# Mutations of a minibinder against a Clp protease N-terminal domain-containing protein

A lone cysteine lies in a helix of the binding site on the target, a Clp protease N-terminal domain-containing protein from Nocardiopsaceae. The site spans several helices and a short strand, and the binder has 87 residues. All structures and outcomes here are computed, with no binding measurements behind them.

Target sequence: MAPEMVHEDELLPLTPRCASIIRAAERISRSNGSEFIGAEHLFIAILKDEYSIPSQVSRRENGEGGTERLIAALLEFIGTDEYRGIVDESLLRGLENDSE

Starting binder: MRRLRRARRRARRSFRILLRIARSAGYSERTVEIYEDAFEDALEVFDRVARRTGSLRETQRIYLSGAPDAAFEWNVLAMPGLRIPIS

This is the structural model for those sequences.
């Protein structure tokens, strides 16, 4: 809730890259129908940023096609009823979820 | 700090789900290990700062504001308790 959340205007000065990644994650979260930007949305946004460390590691170890496969898999997962059930339960229960 | 421990557990759980997706998408175990190691390193740095501040929120601010470098993506992904609402 509010004590555990950080609004963008409450963050100290963000670098342009950090702000860009958060804005990209926001767009993904909105299209996903979520009320919050989560790690899943941030990860997708970071992987799409060709200059990020995670995307560079992905290209080096798995090729550009590997990065696109992961992005697609993540987008598919966050569109599932399974994912939405996990998020809804977490919001209703507050603190934790079991692994599935 | 109980809030910090719970927030770290949630962050770790969320990231493990993401790593399972990566494995199913054909990512090598080496890549998964690199990601997991970087994630855990970021959590450890966060803990060190949090012990000094005594505050989850203040630690989040310091961590984000001081991370323009190559490690900032892990700082954001691993950040305990970070939830940015869509306004």
């Amino acid at each position: 809730m509010a004590p555990e959340m950080v609004h963008e205007d409450e963050l100290l000065p963000l670098t342009p890259r950090c702000a860009s990644i958060i804005r990209a994650a926001e767009r993904i979260s909105r299209s996903n129908g979520s009320e919050f930007i989560g790690a899943e949305h941030l990860f997708i946004a970071i992987l799409k940023d060709e200059y990020s460390i995670p995307s560079q590691v992905s290209r080096r170890e798995n090729g550009e096609g590997g990065t696109e496969r992961l992005i697609a898999a993540l987008l598919e997962f966050i569109g599932t009823d399974e994912y939405r059930g996990i998020v809804d339960e977490s919001l209703l229960r507050g603190l934790e979820n079991d692994s599935e | 700090m109980r809030r910090l421990r719970r927030a770290r557990r949630r962050a770790r759980r969320s990231f493990r789900i993401l790593l399972r997706i990566a494995r199913s998408a054909g990512y090598s175990e080496r890549t998964v290990e690199i990601y997991e190691d970087a994630f855990e390193d970021a959590l450890e740095v966060f803990d060190r700062v949090a012990r000094r501040t005594g505050s989850l929120r203040e630690t989040q601010r310091i961590y984000l504001s001081g991370a323009p470098d190559a490690a900032f993506e892990w700082n954001v992904l691993a950040m305990p308790g970070l939830r940015i609402p869509i306004s």

Each mutant derives from the incumbent, the best design so far, and its mutations are carried forward only if it ranks higher. Residues belong to the binder unless marked as the target's.

## The helical face and binder strand

Assessed with R9->Q, Y35->L, G81->D and L82->I, the binder is predicted to fall far short of the incumbent. In helix 2, Y35 rests against target F43, P54 and V57 and hydrogen-bonds to the backbone of that proline, while the other positions make little or no contact. Losing its ring and hydroxyl is a plausible cause, although the mutant cannot be placed reliably.

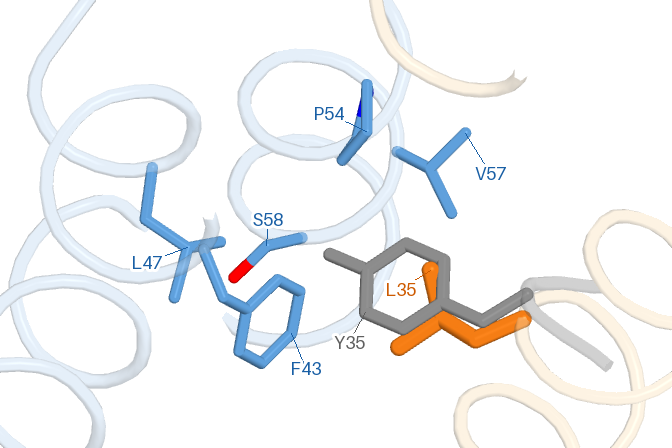
Y35->L beside target F43, P54 and V57, with the old side chain gray, the new one orange and target residues blue. Only one of the repeated predictions is pictured each time, with dashes for its possible hydrogen bonds; only those that persist from model to model count as bonds in the text.

If the binder carries A25->V and R57->E, it is expected to bind about as strongly. In helix 1, V25 keeps the backbone hydrogen bond to target R69 and the contact with target L70, and adds packing against that arginine. Position 57 loses only marginal contacts.

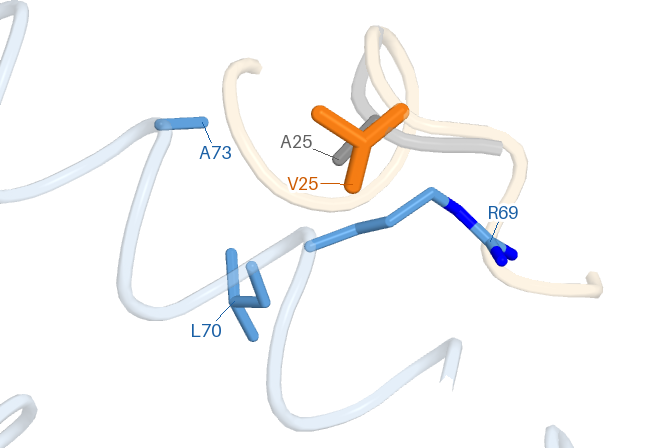
A25->V beside target R69, L70 and A73.

The R57->V, I84->L mutant shows essentially unchanged predicted binding. L84 gives up target I22 but retains packing and backbone pairing with target I37, suggesting that this strand contact is the more important one.

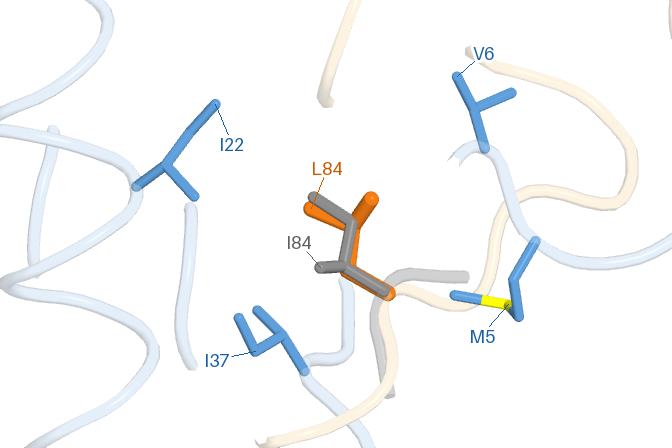
I84->L near target I22 and I37.

Following S65->L, A70->L, V76->K and I84->Y, the target is predicted to be bound far worse, and no dependable complex emerges. V76 in helix 4 normally meets target L42, a nonpolar setting that may reject lysine, and tyrosine may crowd the strand beside target I37. Neither effect is isolated.

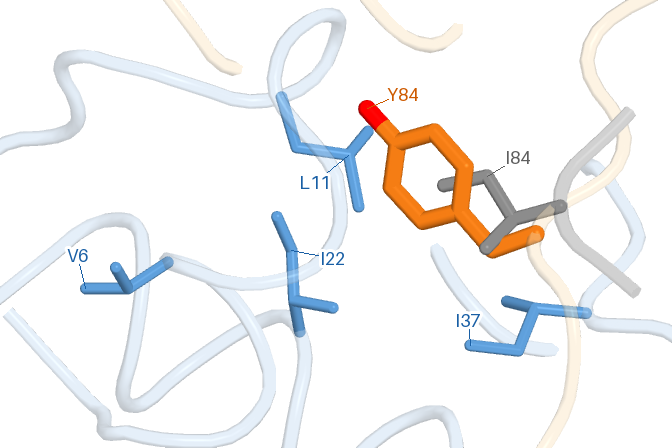
I84->Y near target L11, I22 and I37.

## Helices 1 and 4 and their surroundings

With R10->K, T31->S, R57->F and F72->Y, predicted affinity stays about where it was. S31 preserves the hydrogen bond to target N62, and F57 reaches target H7. Y72 keeps target C18 while losing target R17 and I21, so the original phenylalanine contacts may not all be needed.

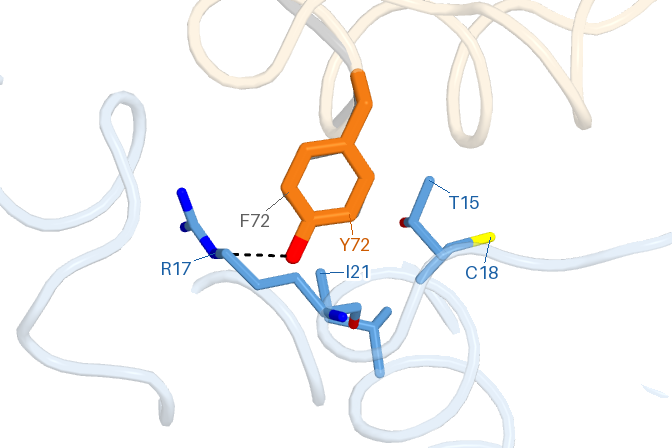
F72->Y beside target R17, C18 and I21.

Assessed with R10->Y and I21->Y, the binder underperforms the incumbent in prediction. I21 fits against target A73, L74 and F77, whereas Y21 retains only the last of these, suggesting that the ring suits this patch poorly. Position 10 merely grazes the target before and after.

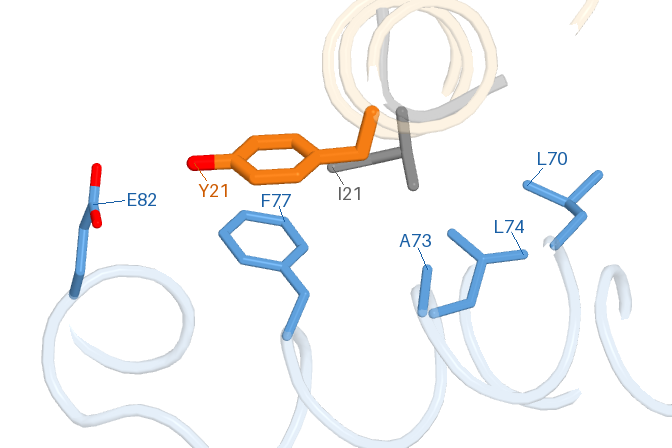
Binder I21->Y beside target A73, L74 and F77.

If the binder receives R6->W, R9->Y, Y35->L and W74->Y, it is expected to bind much less strongly. Its placement becomes uncertain. Neither arginine has a steady partner in the incumbent, so suspicion falls on the repeated loss of Y35 and on replacing W74, which covers target P54.

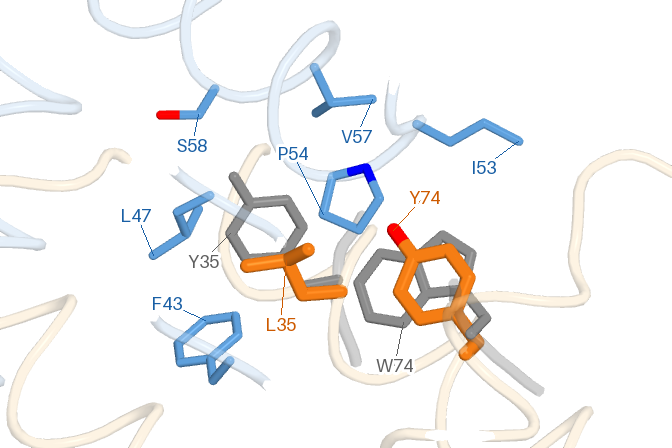
Y35->L and W74->Y around target F43, I53, P54 and V57.

The A25->W, P68->N, W74->M, L77->M mutant shows greatly reduced predicted binding, with no trustworthy arrangement. Tryptophan may be too large beside target R69 and L70. The methionines also replace side chains lying against target P54 and against target L42, F43 and I46, so the cause is unresolved.

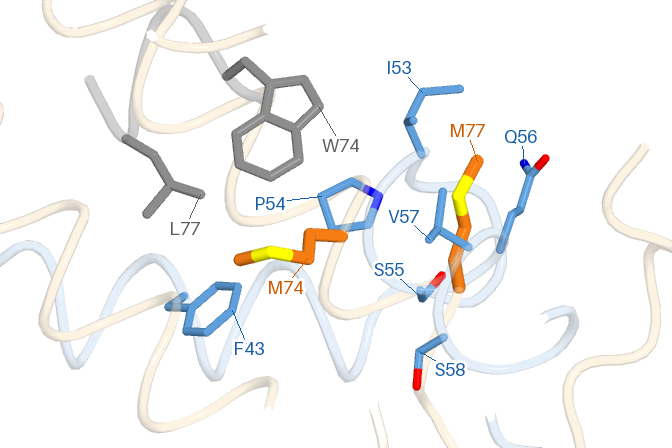
L77->M and W74->M, overlaid on the earlier pose, with target F43, I53 and P54.

Following L18->W, R20->A, Q60->N and P85->L, modelled binding is worse than the incumbent's. W18 adds target L74 to its contacts, but position 85 leaves target F36 for target M5, V6 and H7, and I86 loses its backbone pairing with target E35. The disturbed strand may outweigh the extra helical packing.

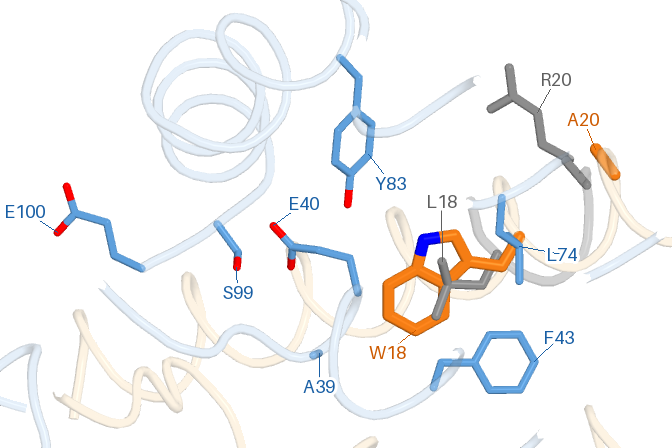
L18->W and R20->A with target A39, E40, F43 and L74.

## Polar contacts of the first loop and helix 4

With A22->N and S28->N, predicted affinity falls sharply and the binder has no well-defined position. A22 faces target L70, where a polar amide is probably unwelcome. S28 bonds to target N62 through its backbone, which asparagine could also do, though its replacement may still contribute.

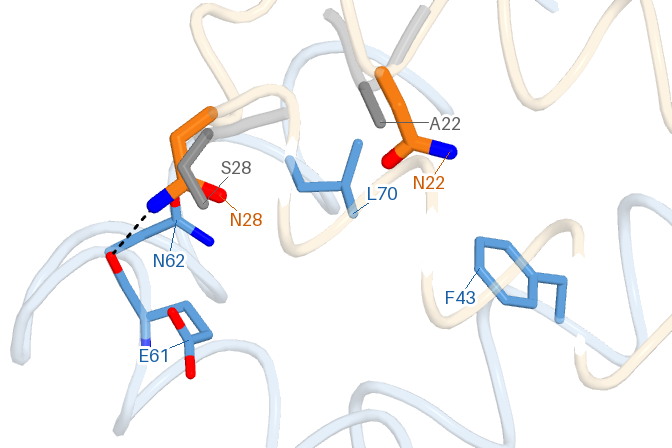
S28->N and A22->N near target N62 and L70.

Assessed with R57->S and E73->R, the binder is predicted to underperform the incumbent. E73 forms a salt bridge with target R17, whereas R73 brings a positive charge close to it. A new salt bridge to target D49 apparently does not compensate. The tolerance of position 57 in earlier mutants points to the charge reversal.

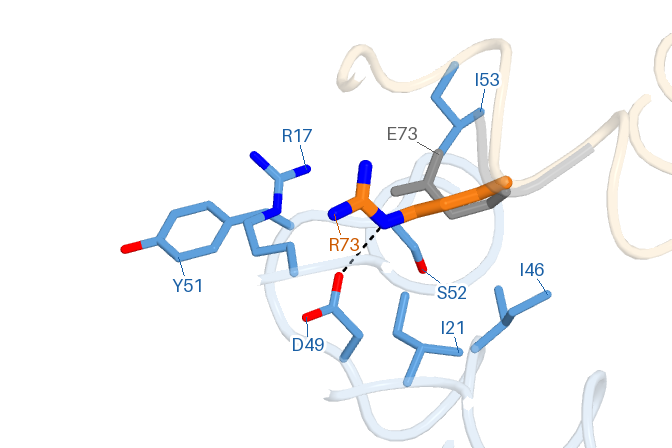
E73->R near target R17, I46 and D49.

If the binder takes L18->Q, R20->Y, A22->S and Y27->K, it is expected to bind far more weakly. No reliable complex is obtained. L18 ordinarily touches target A39, E40 and F43, while A22 and Y27 both meet target L70, so the more polar replacements probably erode hydrophobic packing.

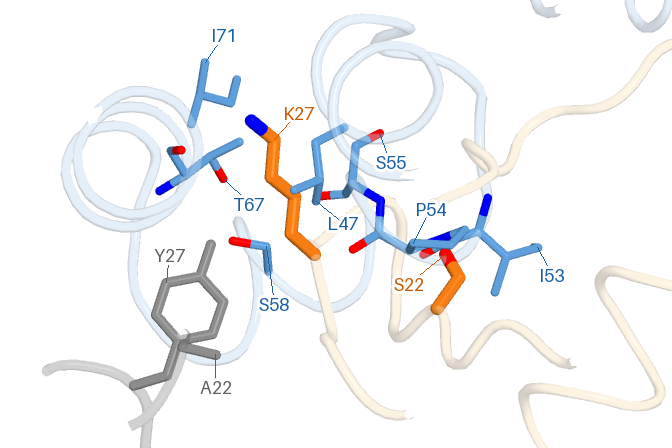
Y27->K and A22->S, overlaid on the earlier pose, with target P54, S58 and T67.

## Helix 2, the loops and neighbouring positions

The R30->Y, A70->D mutant shows improved predicted binding and becomes the incumbent. Y30 still lies against target E61, shedding both the salt bridge to it and a like-charge approach to target R60. D70, like alanine, only brushes target I53. These contacts do not clearly explain the gain or assign it to either mutation.

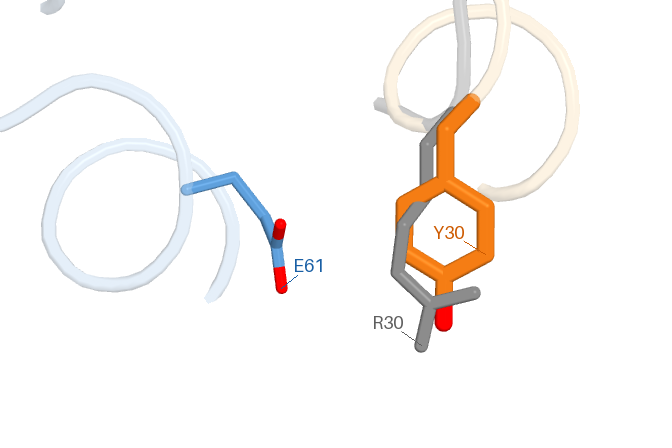
Binder R30->Y beside target E61.

Following A22->M, Y27->F, Y30->R and F72->L, the target is predicted to be bound better. This mutant takes over, restoring R30 and retaining D70. M22 offers target L70 a longer nonpolar side chain, and F27 keeps the ring's packing against target S58, N62, G66 and L70 without tyrosine's hydrogen bonds. L72 retains only target C18. Better hydrophobic fit is a possible explanation, but no single mutation can be credited.

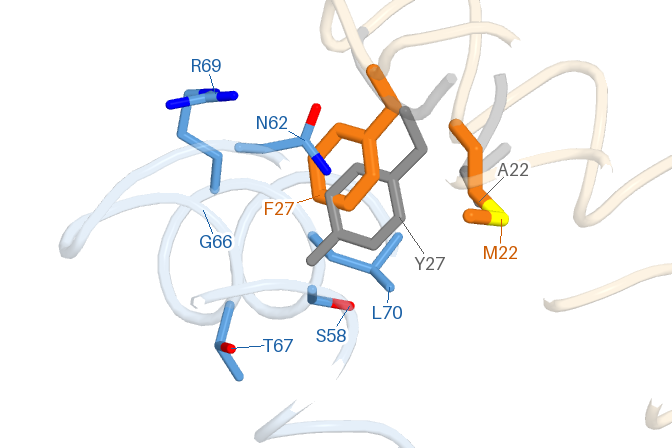
Y27->F and A22->M beside target S58, N62, G66 and L70.

With Y63->F and G81->D, predicted affinity rises, and both mutations are carried forward. In its loop, D81 gains a hydrogen bond to target S90, although R57 loses a salt bridge to target E10. The new bond may help; position 63 has no steady target partner but could act through the binder's fold.

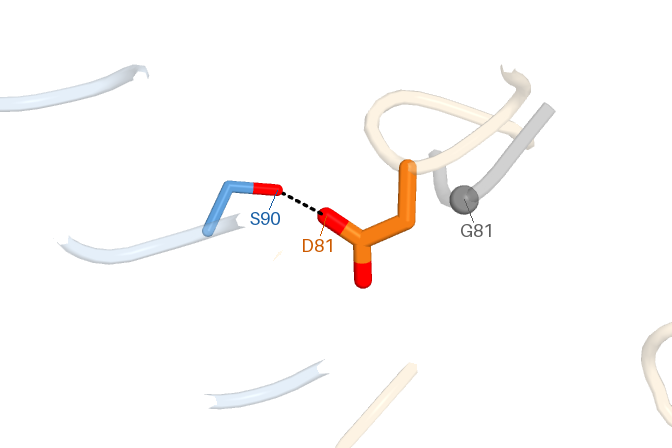
G81->D beside target S90.

## Nonpolar helix contacts and the C-terminal strand

Assessed with R20->H, I21->N, R83->G and I84->V, the binder is predicted to trail the incumbent by a wide margin, without a credible placement. The mutations replace R20, which salt-bridges to target E82, put an amide at the nonpolar position 21, and remove the side chain resting on target F36. Any of these, or the shorter V84, could contribute.

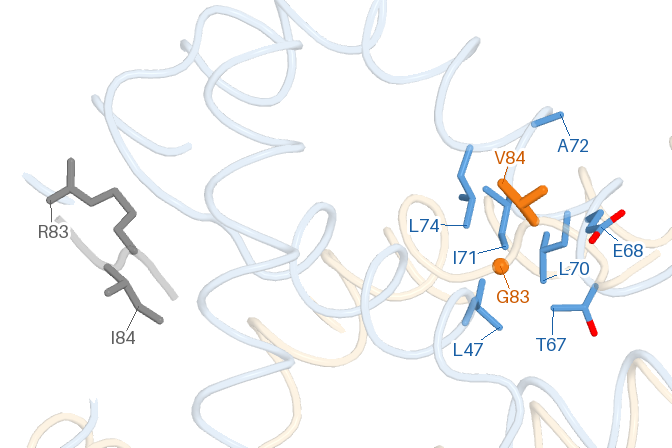
R83->G and I84->V, overlaid on the earlier pose, with target L47, L70 and L74.

If the binder is changed by I21->L and W74->L, it is expected to bind much less strongly. Its position cannot be established. I21 meets target A73, L74 and F77, and W74 covers target I53 and P54. Both replacements are nonpolar, suggesting that shape or size matters at one or both sites.

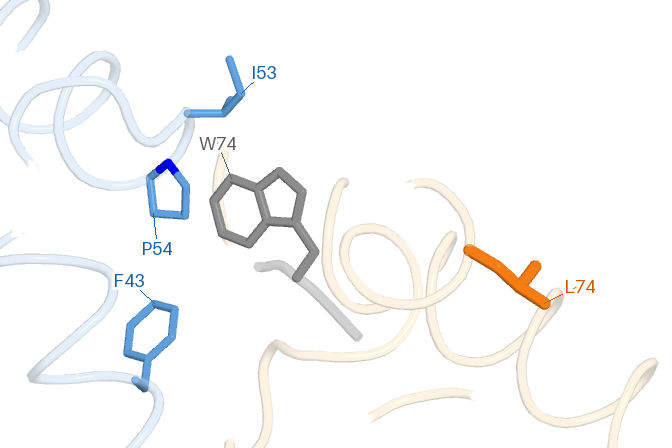
W74->L, overlaid on the earlier pose, with target F43, I53 and P54.

The I84->M, P85->F mutant shows much weaker predicted binding. The binder shifts, and these positions lose their hold on target I37 and F36, including the backbone pairing. Hydrogen bonds from A25, Y35 and E73 also disappear, suggesting that the strand helps position the whole binder.

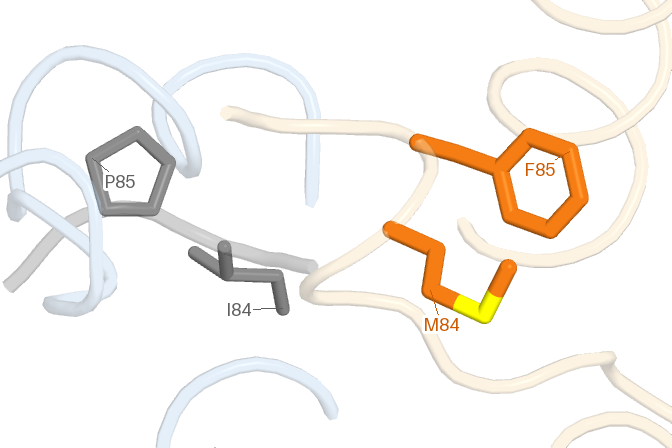
I84->M and P85->F, with the old binder overlaid on the new pose and no target residue near enough to draw.

Following R10->M and I86->L, computed binding is far worse, and the complex is poorly defined. Removing R10 from beside target R93 should ease repulsion, so the likelier cause is losing I86, whose branching may suit target E26, R30, E35, F36 and I37. The mutations are not tested separately.

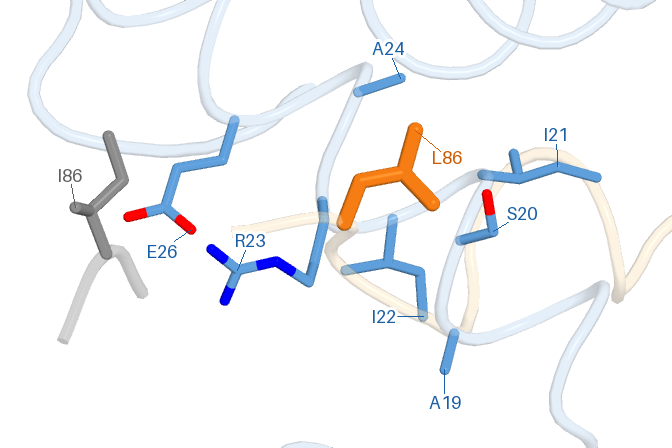
I86->L, overlaid on the earlier pose, with target I22, R23 and E26.

## The complete interface

The best design is the incumbent established by Y63->F and G81->D. It also carries A22->M, Y27->F, A70->D and F72->L, and is predicted to bind far better than the starting binder.

Final binder: MRRLRRARRRARRSFRILLRIMRSAGFSERTVEIYEDAFEDALEVFDRVARRTGSLRETQRIFLSGAPDDALEWNVLAMPDLRIPIS

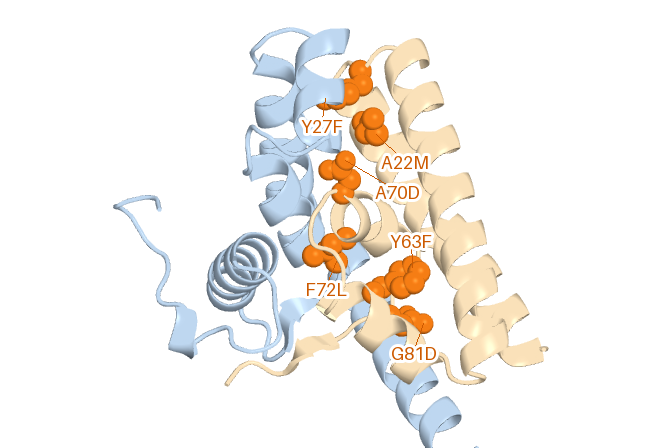
The final complex, with the target pale blue, the binder pale orange and side chains that differ from the start as orange spheres.

The predictions favor closely fitted nonpolar side chains over the target's helices: isoleucine at 21 against target A73, L74 and F77, and methionine at 22 with an aromatic ring at 27 around target L70. They also favor keeping Y35 and W74 near target P54, and V76 and L77 against target F43. An acid at 73 complements target R17, and one at 81 can reach target S90. Along target F36 and I37, the preferred pattern is isoleucine or leucine at 84, followed by proline and isoleucine.

Positions 57 and 72 appear more permissive. The predictions disfavor a positive charge at 73, polar residues at 21, 22 or 76, smaller side chains at 35 or 74, and changes that disturb the strand pairing. Because the mutations come in groups, each single-position preference remains an inference.